# A nanobody against a DUF448 domain protein

The target was a DUF448 domain-containing protein from an Actinomycetes bacterium, and the sequence used may represent just one domain of it. Its binding site combined loops with parts of helices and strands, presenting both charged and nonpolar side chains.

Target sequence: MSPVRTCVGCREQAPSNEMLRCTTDGIRVHFGRNEPGRGAWTHPLEACVTQADRRRAWSRALKVAGPLDTSALLEELLVKNGHERAV

Starting nanobody sequence: QVQLVESGGGVVQPGRSLRLSCAASGSLFGLIIMGWYRQAPGKQRELVASIGGASGATNYADSVKGRFTISRDNSKNTMYLQMNSLKPEDTAVYYCYALKYEEDDDGNEYPNAYWGQGTQVTVSS

Modelled complex:
Amino acid sequence: MSPVRTCVGCREQAPSNEMLRCTTDGIRVHFGRNEPGRGAWTHPLEACVTQADRRRAWSRALKVAGPLDTSALLEELLVKNGHERAV
Amino acid sequence: QVQLVESGGGVVQPGRSLRLSCAASGSLFGLIIMGWYRQAPGKQRELVASIGGASGATNYADSVKGRFTISRDNSKNTMYLQMNSLKPEDTAVYYCYALKYEEDDDGNEYPNAYWGQGTQVTVSS
């Protein structure tokens, strides 16, 4: 049974195997289910990523100082959800 | 690899119902979520409904809440969308969608999306 995690965006709980794990290099947030280090979880929905941005929740969840760039993460999620990649 | 095949689309009058099916073949190991998107002419593709891969928790677009119901039959690897009280605004191509974890060349797991070819739903007098 997958551990229950809290979505960084909507703050609702779900099994971790129904979420996307995100990590950071200290500058950017990216997907990385098995990457080492601290993770944050989000539903695979654009609204959850953008809600976490508005709440500045990424830095808190990943326990890093300063703001993190989520633009690449959001663009990749939009492409997976059927939107065309911006040039 | 996963293949998704939609069926059940058609032309119906407003107020009627349709049931869409999405048959999945291949391995659903690592399934994160399944769902339905739709795209009307001149509009962006939009999420209609989704269902969690393990939990079965559902999510719906505001425009379809109370009228549409998503479900899965795991014994048949089939997802359904029951569409009641159809409106002309529901006219679109409906796409089956799945997101699952897959392993990349470095052994890291990443989410990968799969799409069906789409089925047309037309609601008109």
């Amino acid at each position: 049974m997958s551990p229950v995690r809290t979505c960084v965006g909507c703050r609702e709980q779900a099994p971790s195997n129904e979420m996307l794990r995100c990590t950071t290099d200290g500058i950017r947030v990216h997907f990385g289910r098995n990457e080492p280090g601290r993770g944050a979880w989000t539903h695979p929905l654009e609204a959850c990523v953008t809600q976490a941005d508005r709440r500045r929740a990424w830095s808190r969840a990943l326990k890093v100082a300063g703001p993190l760039d989520t633009s690449a993460l959001l663009e990749e999620l939009l492409v997976k959800n059927g939107h065309e990649r911006a040039v | 690899q996963v293949q998704l095949v939609e069926s059940g689309g058609g032309v119906v009058q407003p107020g009627r119902s349709l049931r869409l099916s999405c048959a999945a073949s291949g391995s659903l190991f690592g399934l994160i979520i399944m769902g339905w998107y739709r795209q009307a002419p001149g509009k962006q593709r939009e999420l209609v409904a989704s269902i969690g891969g393990a939990s079965g928790a559902t999510n719906y677009a505001d425009s379809v809440k109370g009228r549409f119901t998503i479900s899965r039959d795991n014994s048949k690897n089939t997802m359904y969308l029951q569409m009641n009280s159809l409106k002309p605004e529901d006219t679109a191509v409906y796409y089956c969608y799945a997101l699952k974890y897959e392993e990349d060349d470095d052994g890291n797991e990443y989410p990968n999306a799969y799409w069906g070819q789409g089925t047309q739903v037309t609601v008109s007098s």

Residues are numbered sequentially along each chain, without an antibody numbering scheme. All structures and outcomes here came from a structural model, so they are plausible predictions that no experiment has checked.

Each design carried one mutation in the nanobody and was compared with the reference, meaning the best design up to that point. The starting nanobody was the first reference.

## CDR3 and the surface around target Leu20 and Lys80

The first design carried Pro111Glu in CDR3, and predicted affinity fell. Pro111 had rested against target Leu20, Phe31 and Lys80, with a hydrogen bond from its backbone to Lys80. The glutamate variant could not be placed reliably on the target. A flexible, charged side chain was probably a poor substitute for a rigid ring on this largely nonpolar patch.

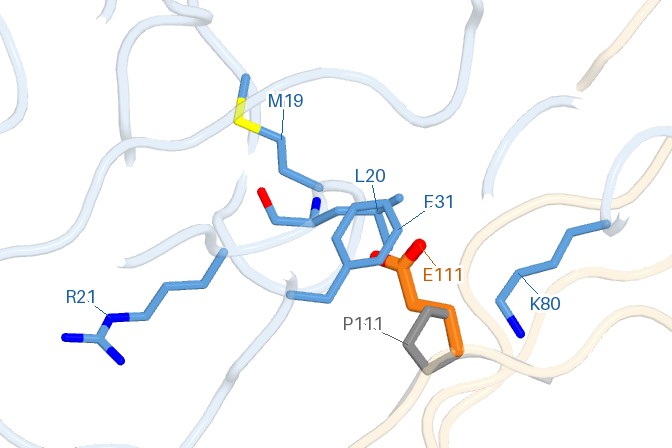
Pro111Glu overlaid on the earlier pose near target Leu20, Phe31 and Lys80, with the old side chain gray, the new one orange and target residues blue. These views use one predicted model apiece and draw its polar contacts as dashes; some don't hold up in repeat predictions, and the text doesn't count them.

Tyr101Trp, also in CDR3, left predicted affinity about the same. The tyrosine had hydrogen-bonded to the backbone of target Met19 and lain against Arg33. Tryptophan gave up that bond but contacted Leu20 as well as Arg33, perhaps an even exchange. Tyr101 was retained.

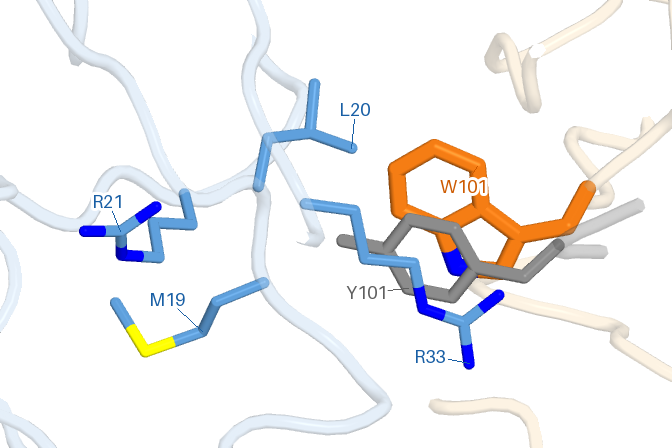
Tyr101Trp beside target Met19, Leu20, Arg21 and Arg33.

With Pro111Ile, predicted affinity dropped. No dependable pose remained to replace the proline's contacts with target Leu20, Phe31 and Lys80. Since isoleucine is nonpolar too, the position seemed to need something more particular, such as proline's compact shape or its restraint of the backbone.

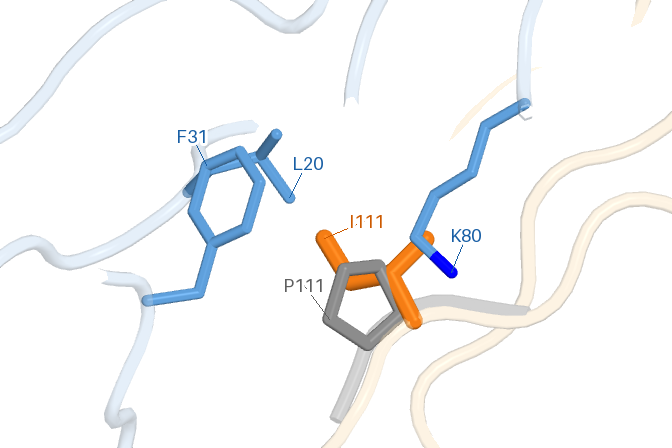
Pro111Ile superimposed on the earlier pose, with target Leu20, Phe31 and Lys80.

Asn112Tyr, at the next CDR3 position, raised predicted affinity. The asparagine had made no consistent contact, whereas tyrosine lay against target Lys80, Gly82 and Arg85 and hydrogen-bonded to Arg85. Its ring can cover the nonpolar stems of basic side chains while its hydroxyl meets a polar group. The nanobody also shifted, bringing framework Tyr37 onto target Leu78 and the backbone of its Ala113 into a hydrogen bond with the backbone of target Gly82. This design became the reference.

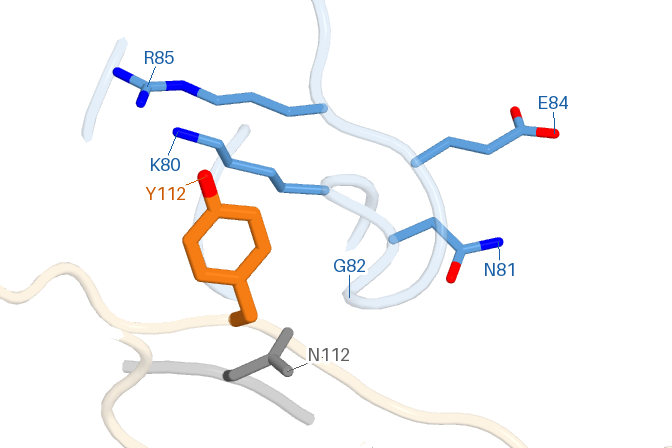
Asn112Tyr beside the target segment containing Lys80, Gly82 and Arg85.

Predicted affinity fell when Tyr112Glu was tested. Despite the nearby positive charges of target Lys80 and Arg85, glutamate found no stable partner. The pose moved, and the nanobody's Tyr37, Tyr97 and Pro111 lost their respective contacts with target Leu78, Leu77 and Phe31. New contacts from framework Tyr37 to target Asn81, and from Gln44 to target His83, evidently did not compensate.

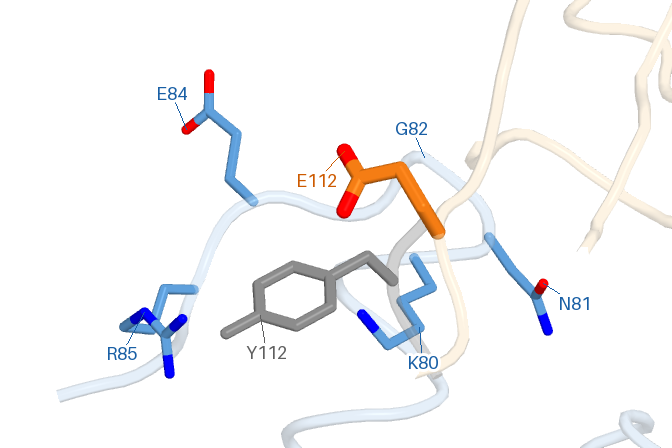
Tyr112Glu with target Lys80, Asn81, Gly82 and Arg85.

## The CDR loops around target Glu18, Leu20 and Pro44

In CDR1, Ile32Leu lowered predicted affinity. Isoleucine had reached target Glu18, Leu20 and Pro44, and leucine kept Glu18 and Leu20 but missed Pro44. The two side chains are isomers, so the position of the branch probably determined the fit.

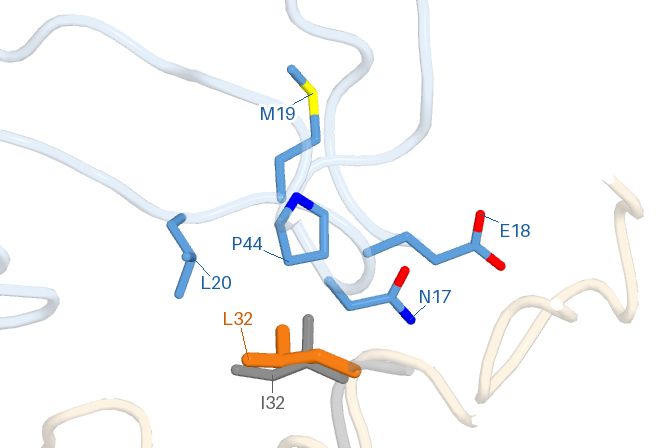
Ile32Leu among target Glu18, Leu20 and Pro44.

Ile32Arg brought a steep fall in predicted affinity, and the model no longer settled on a binding pose. Arginine might in principle have paired with target Glu18, but it replaced a compact group that also sat against Leu20 and Pro44. Both substitutions pointed to a need for closely fitted nonpolar packing.

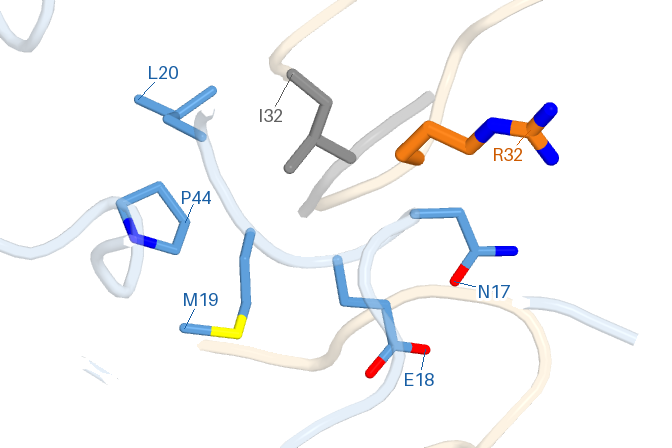
Ile32Arg laid onto the earlier pose near target Glu18, Leu20 and Pro44.

Back in CDR3, predicted affinity declined with Tyr112Leu. Leucine maintained none of the tyrosine's contacts with target Lys80, Gly82 and Arg85. Asparagine, glutamate and leucine had now all failed to engage this segment, suggesting that tyrosine's reach, flat ring or hydroxyl mattered more than charge or hydrophobicity alone.

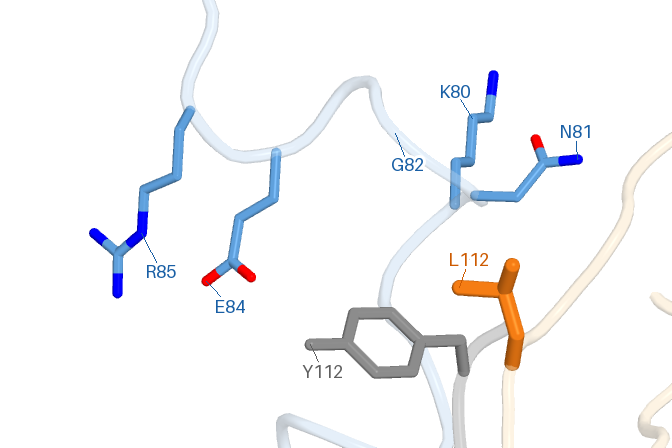
Tyr112Leu next to target Lys80, Gly82 and Arg85.

The design with Pro111Asp showed a large fall in predicted affinity. In this reference the proline sat on target Leu20 and Phe31, and the aspartate variant had no reliable pose. As with glutamate and isoleucine, losing the ring may have disturbed the loop, and a charge against nonpolar residues could have added to the cost.

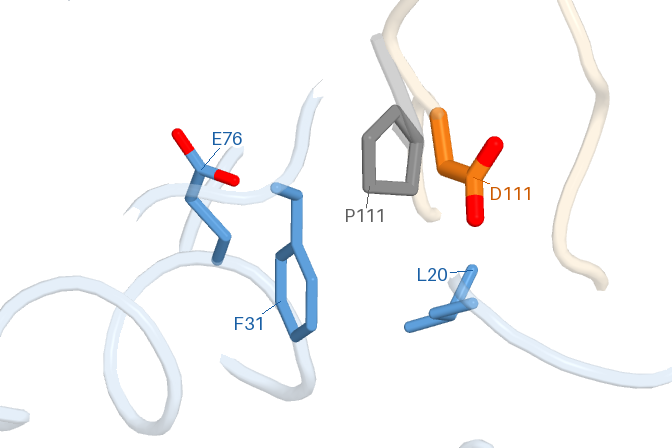
Pro111Asp overlaid on the earlier pose, with target Leu20, Phe31 and Glu76.

Gly56Asn, in CDR2, reduced predicted affinity. Glycine had only grazed target Glu18, and asparagine made no lasting contact, although the nanobody's Tyr112 and Ala113 picked up interactions with target Asn81. These contacts did not explain the decline; the loop may have needed glycine's backbone freedom.

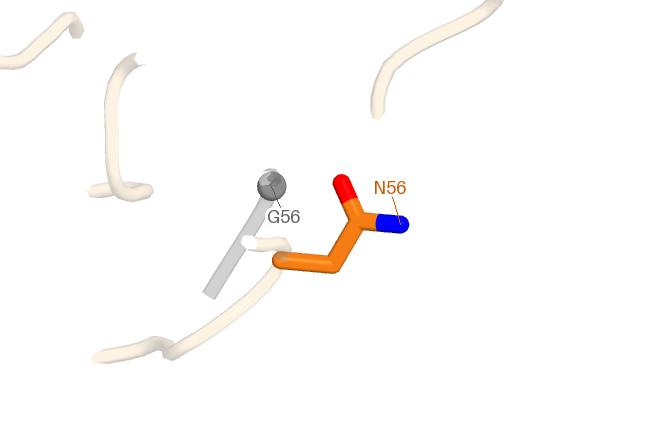
Gly56Asn, with no target residue near enough to be drawn.

Predicted affinity also fell with Leu99Met in CDR3. Leucine had touched both target Leu20 and Pro44, but methionine touched only Leu20, and the backbone hydrogen bond between nanobody Ala113 and target Gly82 disappeared. As with Ile32Leu, a conservative mutation lost Pro44, suggesting that this surface was sensitive to side-chain shape.

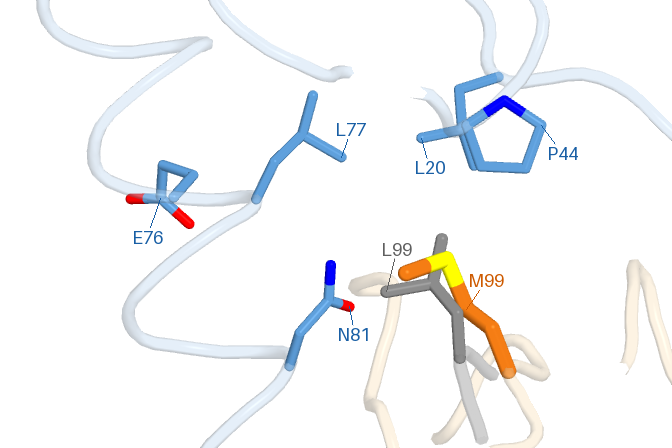
Leu99Met near target Leu20, Pro44 and Leu77.

For Gly52Arg in CDR2, predicted affinity fell sharply. The glycine had made only marginal contact with target Glu18, and the arginine variant yielded no trustworthy pose. Its long, charged side chain may have been hard to accommodate there, even with an acidic residue close by.

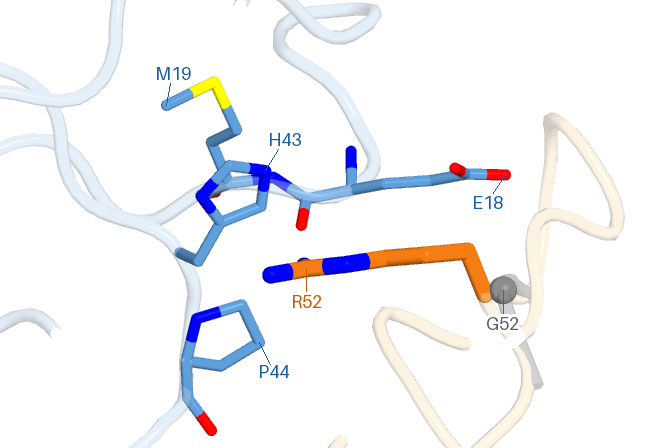
Gly52Arg superimposed on the earlier pose near target Glu18, His43 and Pro44.

## CDR3 contacts with target Arg33 and Leu77

The charge reversal Glu109Lys lowered predicted affinity. Glu109 had lain against target Arg33 and formed a salt bridge with it, while its backbone hydrogen-bonded to Asn34. With lysine, the binding pose became uncertain. The likely cause was that an attraction to Arg33 had turned into a repulsion.

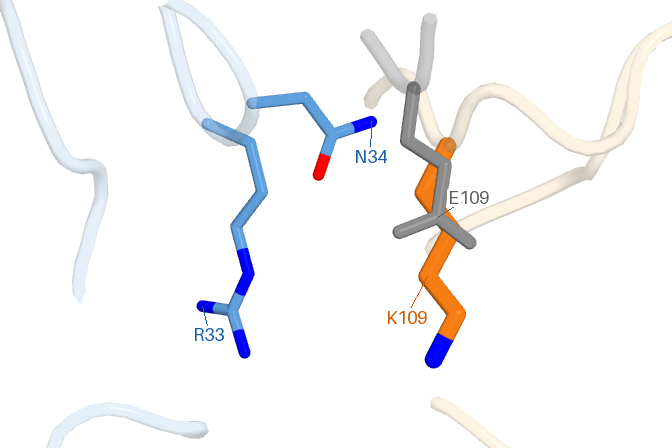
Glu109Lys beside target Arg33 and Asn34.

After Tyr97Asn, at the base of CDR3, predicted affinity was lower. Tyrosine had hydrogen-bonded to the backbone of target Leu77, which asparagine was probably too short to reach. The pose shifted, and the nanobody's Tyr37, Tyr112 and Ala113 lost their respective contacts with target Leu78, Arg85 and Gly82. Tyr97 thus appeared to help position a wider stretch of the interface.

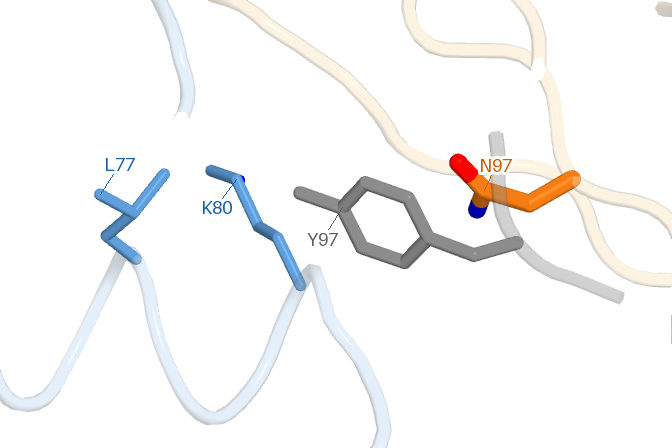
Tyr97Asn with target Leu77 and Lys80.

## The loops facing target Asn17, Glu18 and Arg33

Gly53Ser, in CDR2, raised predicted affinity. Glycine had brushed target Glu18, and serine made similarly faint contact with Asn17 and Glu18, while nanobody Ser55 came to rest on target Pro15. So little direct contact suggested an indirect effect, perhaps a steadier loop. This design, carrying Ser53 and Tyr112, became the reference.

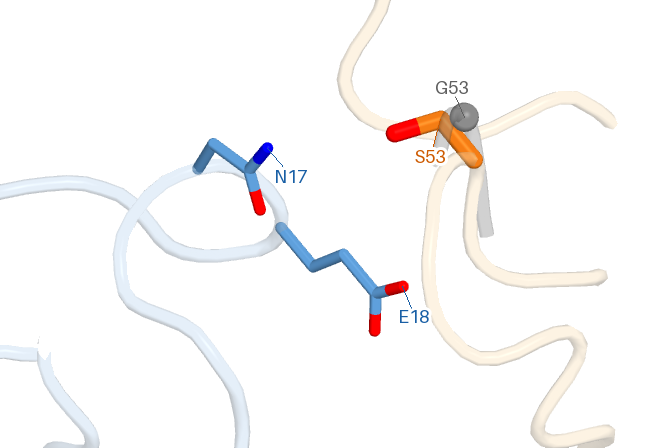
Gly53Ser near target Asn17 and Glu18.

Predicted affinity held roughly steady with the neighboring mutation Ala54Ser. Alanine had leaned on target Glu18 and hydrogen-bonded to it through the backbone. Serine kept that bond and traded the packing for hydrogen bonds to Asn17 and Glu18, while nanobody Asp104 gained a salt bridge to target Lys80. Such polar contacts may barely repay the cost of displacing water. Ala54 was kept.

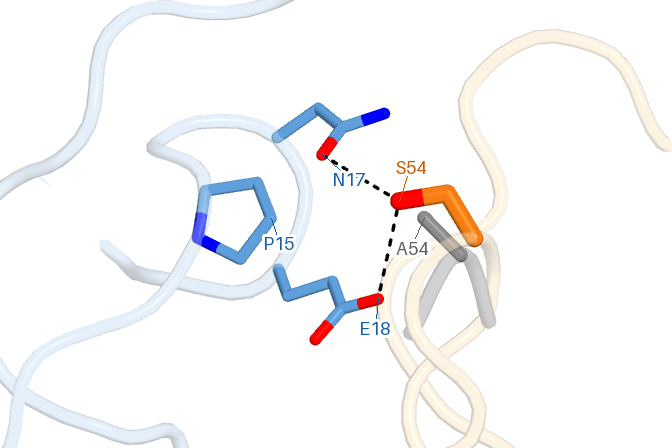
Ala54Ser with target Pro15, Asn17 and Glu18.

Gly30Asn, in CDR1, made little difference to predicted affinity. Glycine had no regular contact with the target, and asparagine only skimmed Arg33. The position seemed peripheral, and the mutation was not carried forward.

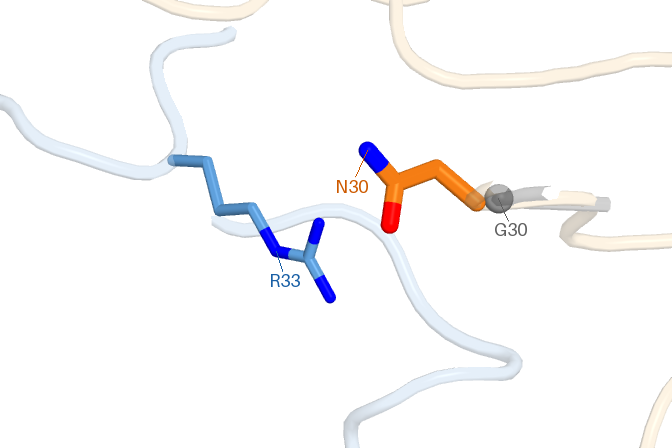
Gly30Asn near target Arg33.

Tyr101Trp was then tested in the current reference, and predicted affinity fell steeply. Tyrosine here hydrogen-bonded to the backbone of target Met19 and already contacted both Leu20 and Arg33, while the tryptophan variant had no dependable pose. The same mutation had been neutral before Tyr112 and Ser53 were introduced. The altered interface may have left less room for a larger ring, although the contacts did not establish this.

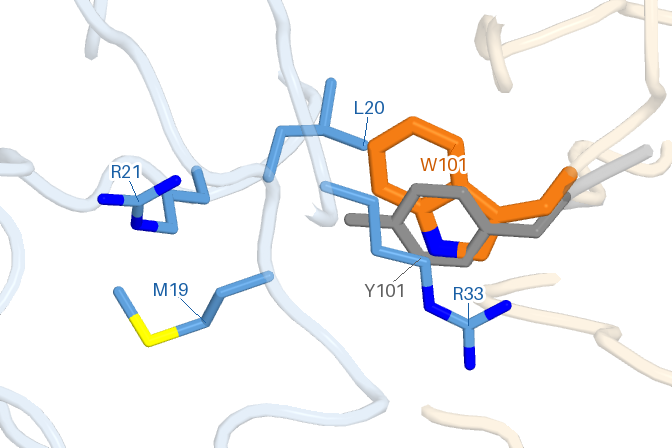
Tyr101Trp in the later reference, with target Met19, Leu20, Arg21 and Arg33.

With Gly52Leu, predicted affinity rose greatly. Where glycine had scarcely reached target Glu18, leucine packed against both Glu18 and Pro44. Nanobody Ile32 exchanged Glu18 for Leu20, Ala54 lost its contacts with Glu18, Ser55 settled against that residue, and framework Gln1 met target His83. Leucine probably filled a space suited to a medium-sized nonpolar group. That would also fit the result with arginine, although arginine was tested before Ser53 was present. This design became the reference.

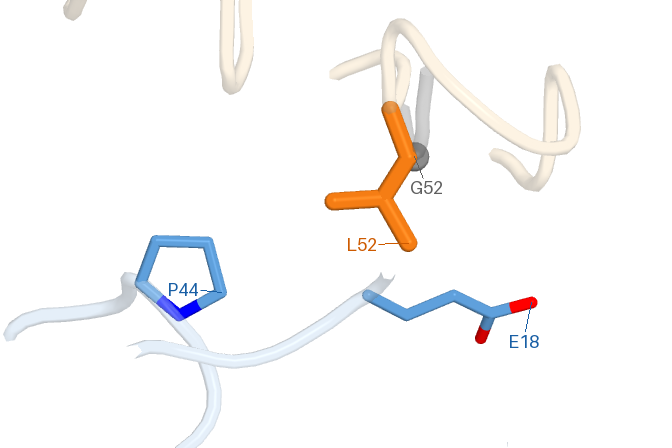
Gly52Leu beside target Glu18 and Pro44.

## The complete interface

The best design combined Gly52Leu, Gly53Ser and Asn112Tyr. Its predicted affinity was far above that of the starting nanobody, and its interface was modelled with confidence.

Final nanobody sequence: QVQLVESGGGVVQPGRSLRLSCAASGSLFGLIIMGWYRQAPGKQRELVASILSASGATNYADSVKGRFTISRDNSKNTMYLQMNSLKPEDTAVYYCYALKYEEDDDGNEYPYAYWGQGTQVTVSS

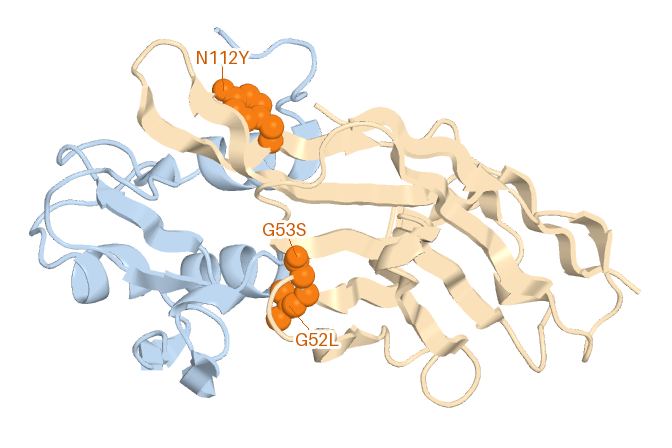
The final complex, with the target pale blue, the nanobody pale orange and side chains that differ from the start shown as orange spheres.

The predictions favored closely fitted nonpolar side chains on the target surface around Leu20, Phe31 and Pro44. On the nanobody, this meant leucine at 52, isoleucine at 32 and proline at 111. Leucine was also preferred at 99, where it finally rested on target Leu77.

Around that patch, they favored tyrosine at nanobody position 112 to cover the target segment from Lys80 to Arg85, and tyrosine at 97 to reach the backbone of Leu77. Target Arg33 was best served by glutamate at 109 and tyrosine at 101. In CDR2, serine at 53 and glycine at 56 were preferred, while extra polar groups at 54, or at 30 in CDR1, brought no clear gain.

The predictions argued against arginine at 32 or 52, lysine at 109, tryptophan at 101 in the developed interface, and smaller replacements for Tyr97 or Tyr112. They also disfavored every tested substitute for Pro111, and even conservative swaps at 32 and 99. Fitting the shape of this target was more often rewarded than offering it a new opposite charge.